# Nanobody edits against a four helix bundle protein

Target, a four helix bundle protein: MTTINKFEKLEIWQEAQLLAKEIHLISKETELKTNFRFKEQIKSSSGSMMDNIAEGFETDGNIEFGQFLSIAKGSVGKCRSQIYRLYDYEYISEDKFVELKNKYENLSDRIIKNFIAYLNKKDFKGTNFQ

Starting nanobody binder, numbered sequentially along its chain: QVQLVESGGGLVQAGGSLRLSCAASGSITGIIFMGWYRQAPGKQRELVAAIASSGSLIYGDFVKGRFTISRGNAKNTVYLQMNSLSVEDTAVYYCAAWGKDANGQDRLYWGQGTQVTVSS

All structures and binding outcomes here are computer predictions, not measurements.

## Mutant 1: methionine in place of Ile58

Can methionine in place of the binder's Ile58 be regarded as beneficial for engaging the target?

Prediction: Yes, it is highly beneficial. At this CDR2 position, isoleucine rests against target Lys113, while methionine also reaches target Ile116. Its longer, flexible chain probably fits this nonpolar stretch of helix better. The mutant becomes the incumbent, the best design so far and the base for further edits.

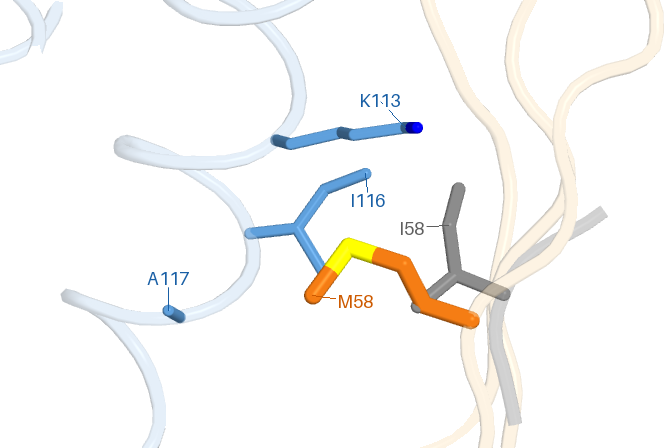
Methionine in place of Ile58 near target Lys113, Ile116 and Ala117, with the old side chain gray, the new orange and target residues blue. Each close-up shows one of several predicted models, with close polar atoms joined by dashes; only those that persist from model to model count as bonds in the text.

## Mutant 2: leucine in place of Ala52

How does binding shift, if at all, with leucine in place of Ala52?

Prediction: It shifts upward. Alanine in CDR2 only grazes target Asp109 and Ile112, whereas leucine packs against both, plus Lys113 and Ile116. Filling that space apparently outweighs two lost packing contacts, binder Phe33 with target Leu119 and binder Leu47 with target Asn120. Leu52 joins Met58 in the incumbent.

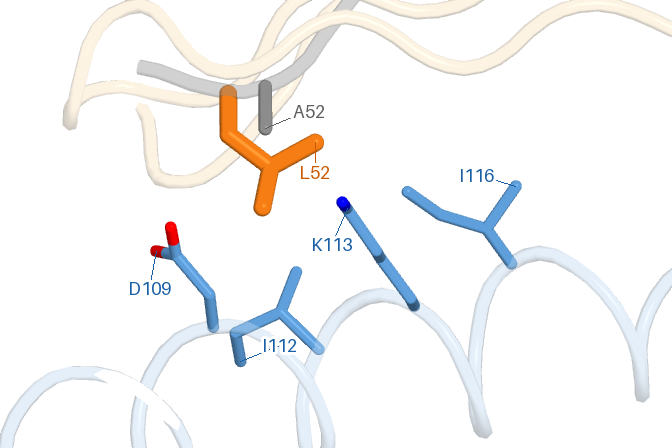
Leucine in place of Ala52, with target Asp109, Ile112, Lys113 and Ile116.

## Mutant 3: tyrosine in place of Ser54

With tyrosine in place of Ser54, would the binder hold the target more firmly?

Prediction: No, far less firmly. This CDR2 serine hydrogen-bonds to target Asp109. A bulky ring may suit the spot poorly, but the mutant has no reliable modelled placement to confirm that. The incumbent keeps Ser54.

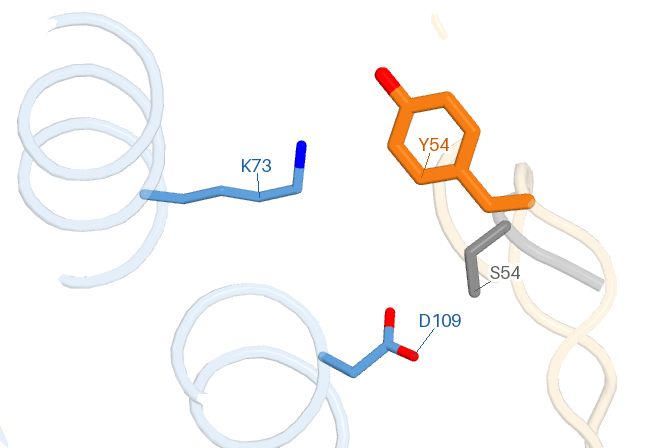
Tyrosine in place of Ser54, laid onto the incumbent's pose, with target Lys73 and Asp109.

## Mutant 4: serine in place of Asn103, threonine in place of Asp106

Do serine in place of Asn103 and threonine in place of Asp106 benefit target engagement?

Prediction: Yes, the CDR3 pair is beneficial. Position 103 makes no lasting target contact with either residue. Thr106 keeps aspartate's hydrogen bond and packing with target Ser70 and adds a backbone hydrogen bond to target Gln67, while binder Tyr37 gains contact with target Asn120. The new bond plausibly helps, though neither edit is tested alone. Both enter the incumbent.

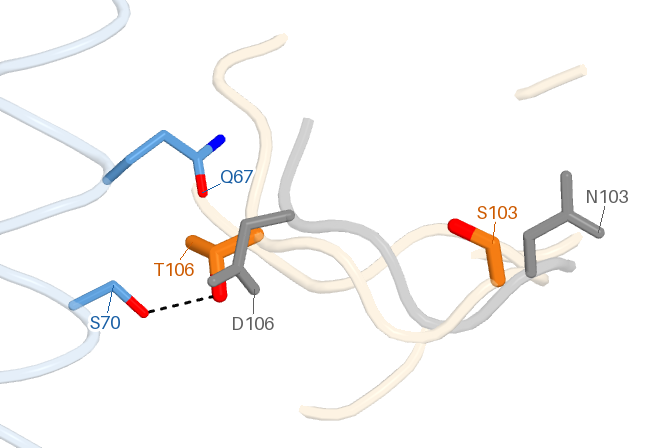
Serine in place of Asn103 and threonine in place of Asp106, with target Gln67 and Ser70.

## Mutant 5: isoleucine in place of Phe33, arginine in place of Leu52

Which way, if any, does binding move with isoleucine in place of Phe33 and arginine in place of Leu52?

Prediction: It moves sharply downward. In the incumbent, Phe33 of CDR1 and Leu52 both cover target Ile112 and Ile116. Removing a ring and adding a charge probably disrupts this hydrophobic cluster, although the mutant's contacts are uncertain and the two effects cannot be separated. Neither edit is kept.

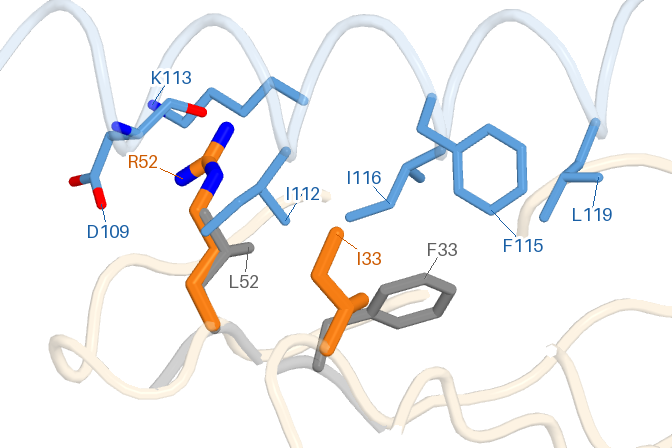
Isoleucine in place of Phe33 and arginine in place of Leu52, laid onto the incumbent's pose near target Asp109, Ile112 and Ile116.

## Mutant 6: arginine in place of Gln105

Would arginine in place of Gln105 give the binder a firmer hold?

Prediction: No, it holds about as firmly as before. Either side chain at this CDR3 position merely brushes target Gln67, so the added charge seems to have little to act on. Binder Phe33 regains contact with target Leu119 without evident benefit. The incumbent stands.

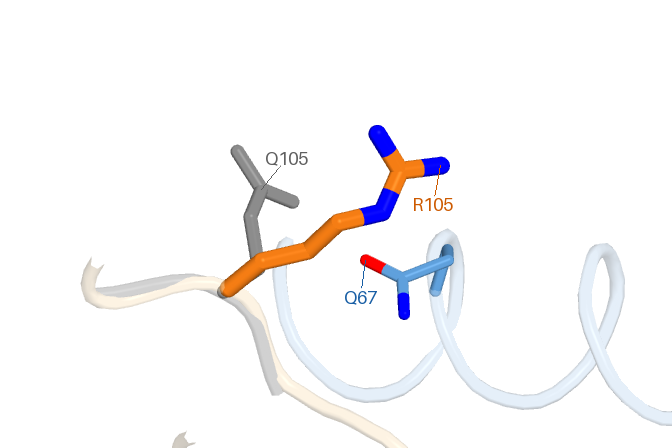
Arginine in place of Gln105, with target Gln67.

## Mutant 7: valine in place of Phe33, isoleucine in place of Ala50

Can valine in place of Phe33 and isoleucine in place of Ala50 be considered beneficial?

Prediction: No, together they are severely detrimental. Binder Phe33 lies against target Ile112 and Ile116, and Ala50 in CDR2 also meets Ile116. Valine may leave a gap, or isoleucine may crowd the helix; without a dependable structure, both remain guesses. The incumbent is unchanged.

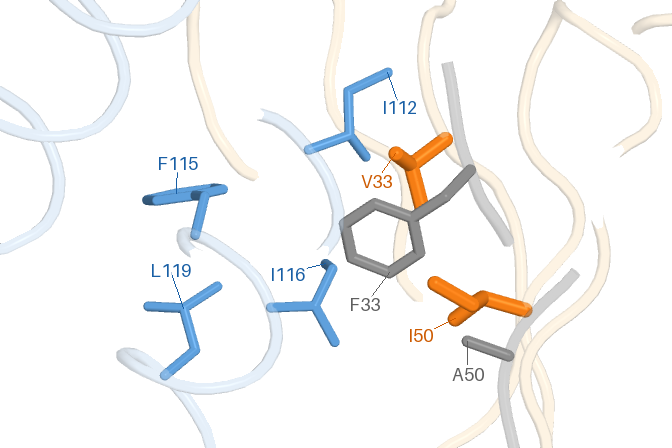
Valine in place of Phe33 and isoleucine in place of Ala50, with target Ile112, Phe115, Ile116 and Leu119.

## Mutant 8: arginine in place of Leu52, glutamine in place of Met58

How does binding respond to arginine in place of Leu52 and glutamine in place of Met58?

Prediction: It shifts far downward. Arg52 forms a salt bridge with target Asp109 but stops packing against Lys113, while Gln58 keeps methionine's partners and hydrogen-bonds to the backbone of target Lys113. Binder Ser56 loses its hydrogen bond to Asp109, and binder Tyr37 its packing with target Asn120. The new polar bonds probably fail to repay the cost of stripping water from these side chains. Both edits are dropped.

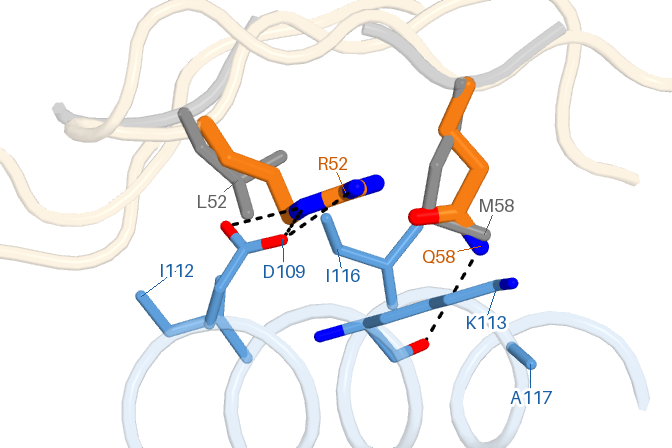
Arginine in place of Leu52 and glutamine in place of Met58, with target Asp109, Lys113 and Ile116.

## Mutant 9: glutamate in place of Met58, aspartate in place of Thr106

With glutamate in place of Met58 and aspartate in place of Thr106, would the binder grip more firmly?

Prediction: No, much less firmly. The edits remove the methionine covering target Lys113 and Ile116 and the threonine bonded to target Gln67 and Ser70. No trustworthy pose emerges, but a charge beside Ile116 may be costly even with a lysine nearby, and restoring Asp106 may forfeit the Gln67 bond. The incumbent stays.

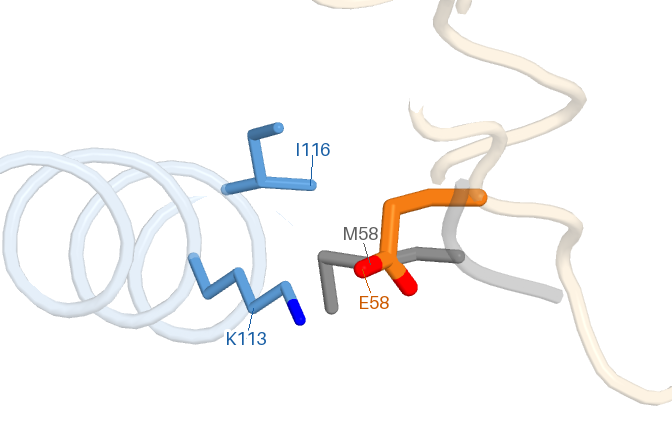
Glutamate in place of Met58, with target Lys113 and Ile116.

## Mutant 10: phenylalanine in place of Leu52, isoleucine in place of Gln105

Are phenylalanine in place of Leu52 and isoleucine in place of Gln105 beneficial for engagement?

Prediction: No, they are strongly detrimental. Binder Leu52 nestles among target Asp109, Ile112, Lys113 and Ile116, whereas Gln105 hardly reaches target Gln67. An oversized ring at 52 is a plausible cause, but the new contacts are unresolved and neither edit is isolated. Neither carries forward.

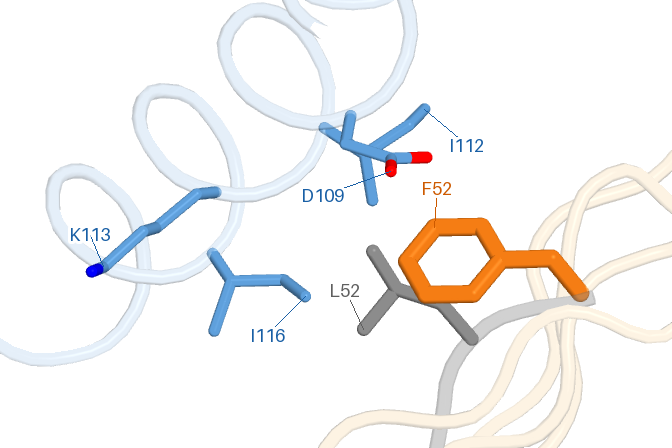
Phenylalanine in place of Leu52, with target Asp109, Ile112, Lys113 and Ile116.

## Mutant 11: tyrosine in place of Ser54, alongside Ser103 and Thr106

Does binding shift with tyrosine in place of Ser54 in the present incumbent?

Prediction: It shifts downward. Tyrosine preserves the hydrogen bond to target Asp109, but binder Ile32, Phe33 and Leu52 lose packing with target Lys73, Ile112 and Asp109, respectively. New contacts from binder Phe33 and Trp110 to target Phe115 and Leu119 apparently fall short of compensating. The ring seems to displace its neighbours, and Ser54 stays.

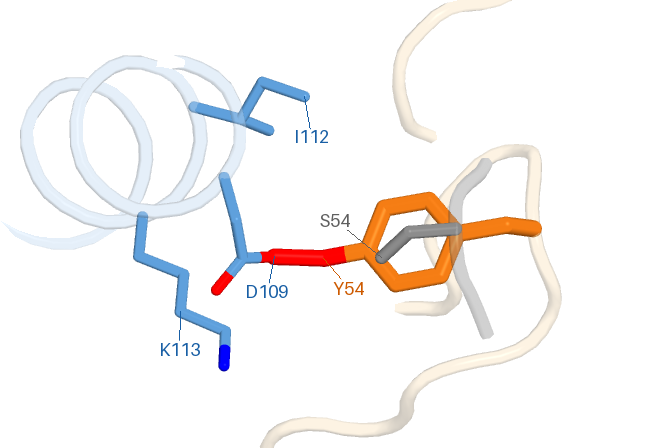
Tyrosine in place of Ser54, with target Asp109, Ile112 and Lys113.

## Mutant 12: isoleucine in place of Leu52

Would the binder hold on more firmly with isoleucine in place of Leu52?

Prediction: No, about as firmly. Isoleucine gives up target Asp109 but retains Ile112, Lys113 and Ile116, and binder Phe33 picks up target Leu119. An aliphatic side chain of this size appears sufficient, wherever it branches. The incumbent retains leucine.

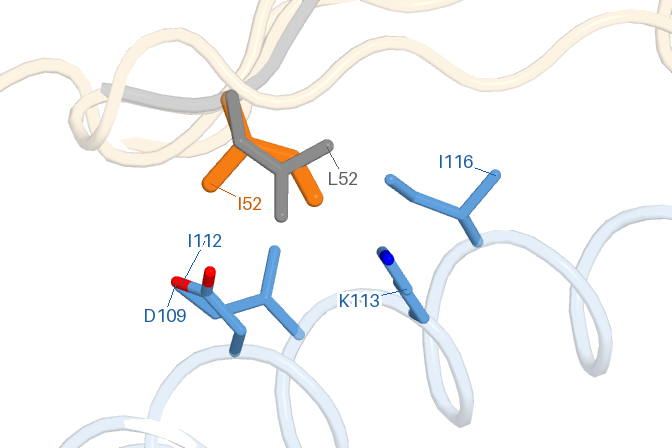
Isoleucine in place of Leu52, with target Asp109, Ile112, Lys113 and Ile116.

## Mutant 13: phenylalanine in place of Leu108

Can phenylalanine in place of Leu108 be counted as beneficial?

Prediction: No, it is detrimental. This CDR3 leucine touches target Leu119, and the ring extends that reach to target Phe124 and Phe129, while binder Ala50 parts from target Ile116. The contacts do not clearly explain the decline, a reminder that touching more residues need not help. Leu108 remains.

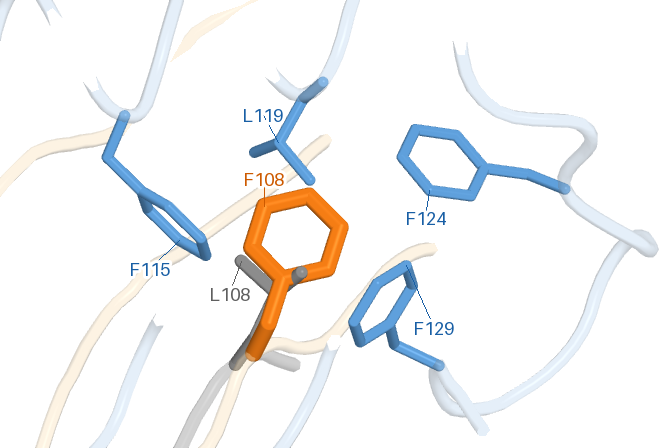
Phenylalanine in place of Leu108, with target Phe115, Leu119, Phe124 and Phe129.

## Mutant 14: serine in place of Thr106

What happens to binding with serine in place of Thr106?

Prediction: It goes down. Serine still hydrogen-bonds to target Ser70 but loses the packing there and the backbone bond to target Gln67, although binder Phe33 gains target Leu119. Serine may favor a loop shape that forgoes the backbone bond. The incumbent keeps threonine.

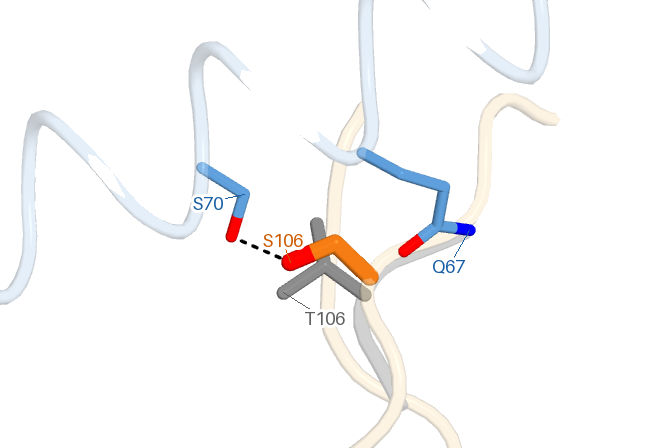
Serine in place of Thr106, with target Gln67 and Ser70.

## Mutant 15: tyrosine in place of Trp98

Would tyrosine in place of Trp98 tighten the binder's hold?

Prediction: No, it loosens it. This CDR3 tryptophan spans target Gly66, Ser70, Ile112 and Phe115. Tyrosine hydrogen-bonds to Ser70 and the Gly66 backbone but packs only against Gly66 and Phe115. Binder Ile32, Tyr37 and Thr106 also lose packing, suggesting that the broad indole ring is worth more than the added bonds. Trp98 stays.

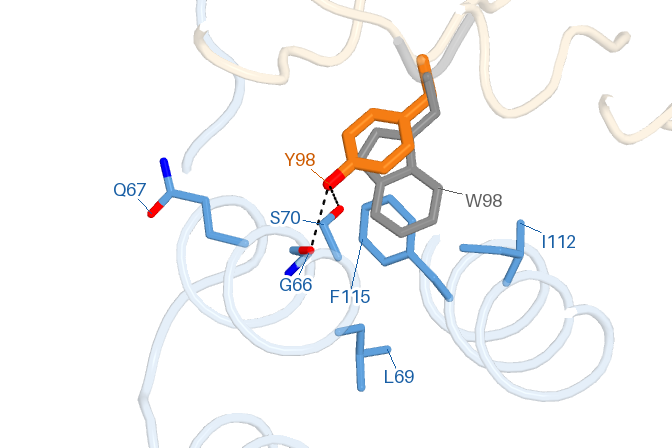
Tyrosine in place of Trp98, with target Gly66, Ser70, Ile112 and Phe115.

## Mutant 16: alanine in place of Thr106

Is alanine in place of Thr106 beneficial for engaging the target?

Prediction: No, it is essentially inconsequential. Alanine loses target Ser70 but keeps the backbone hydrogen bond to target Gln67, and binder Phe33 gains target Leu119. Since serine here keeps the Ser70 bond, loses Gln67 and fares worse, the backbone bond appears to matter more than the hydroxyl. The incumbent is unchanged.

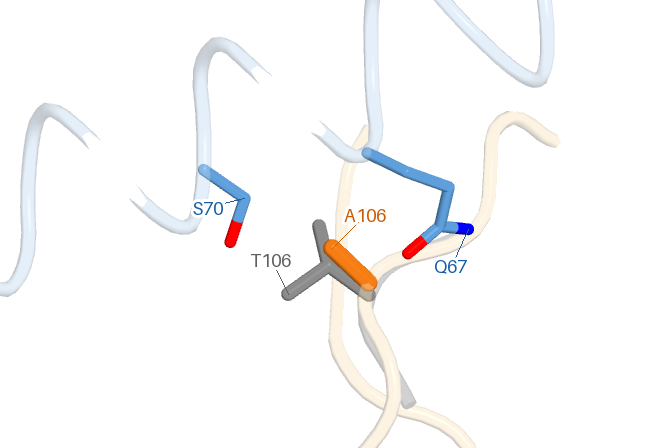
Alanine in place of Thr106, with target Gln67 and Ser70.

## Mutant 17: glycine in place of Met58

How does binding shift, if at all, with glycine in place of Met58?

Prediction: It falls steeply. Glycine has no side chain to lay across target Lys113 and Ile116. Binder Leu52 and Ser54 also lose their contacts with target Asp109, and binder Ile32 with target Lys73, so methionine may help seat the surrounding loops. Met58 is retained.

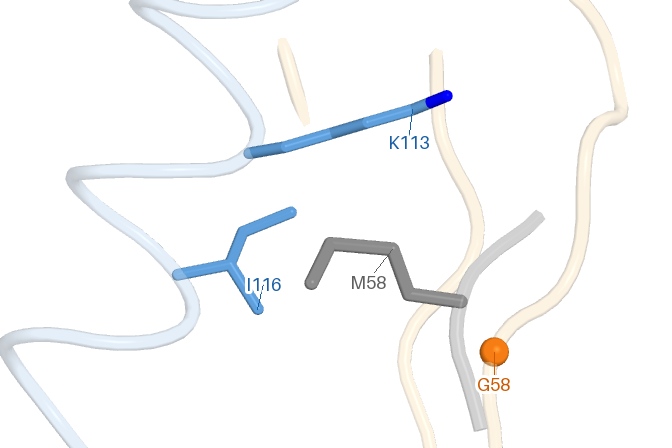
Glycine in place of Met58, with target Lys113 and Ile116.

## Mutant 18: asparagine in place of Leu52, isoleucine in place of Tyr109

With asparagine in place of Leu52 and isoleucine in place of Tyr109, would the binder hold more firmly?

Prediction: No, far less firmly. Asparagine puts a polar amide where leucine covers target Ile112 and Ile116, probably a poor match. Binder Tyr109 in CDR3 has no persistent target contact but might support its loop. The mutant cannot be placed reliably, so the cause stays open. Neither edit is adopted.

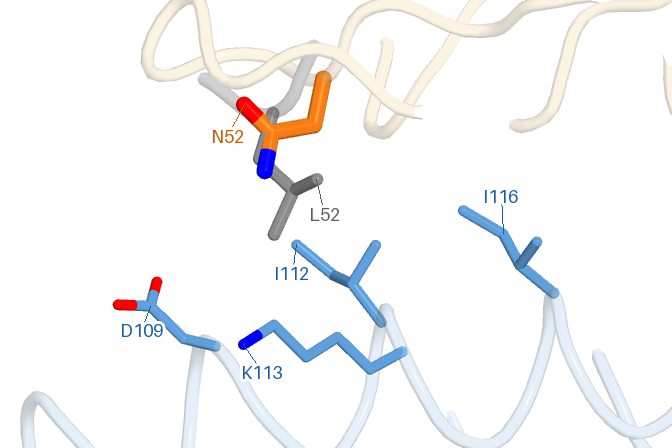
Asparagine in place of Leu52, with target Asp109, Ile112, Lys113 and Ile116.

## What this target wants from a binder

The best design overall is mutant 4, which carries Leu52, Met58, Ser103 and Thr106. It is predicted to bind far better than the starting nanobody, with moderate confidence in the modelled interface.

Its sequence: QVQLVESGGGLVQAGGSLRLSCAASGSITGIIFMGWYRQAPGKQRELVAAILSSGSLMYGDFVKGRFTISRGNAKNTVYLQMNSLSVEDTAVYYCAAWGKDASGQTRLYWGQGTQVTVSS

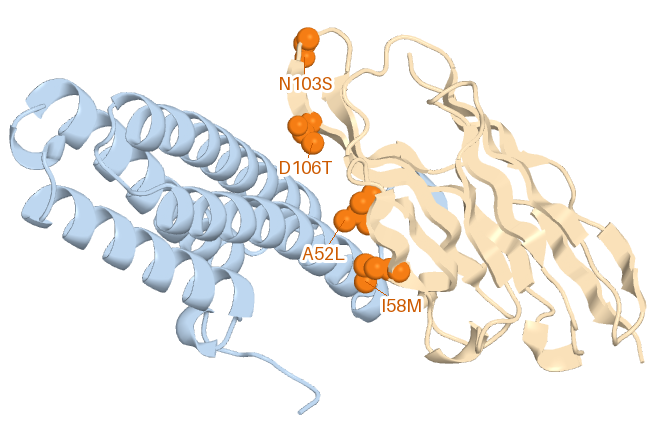
The final complex, target pale blue and binder pale orange, with side chains that differ from the start as orange spheres.

The predictions favor nonpolar cover over the target helix bearing Ile112, Lys113 and Ile116: methionine at binder position 58 and leucine or isoleucine at 52. Binder Phe33 and Ala50 complete that patch, though they are changed only in paired edits. Around it, the predictions prefer tryptophan at 98 to bridge target Gly66 and Ser70 with Ile112 and Phe115, a small hydrogen-bonding serine at 54 facing target Asp109, and leucine at 108 against target Leu119. At binder position 106, threonine or alanine preserves the backbone bond to target Gln67.

The same predictions argue against glycine at binder position 58, serine at 106, a smaller ring at 98 and aromatic bulk at 54 or 108. On the evidence of paired edits, they also disfavor phenylalanine at 52 and polar or charged side chains at 52 and 58, even when these add a hydrogen bond or salt bridge.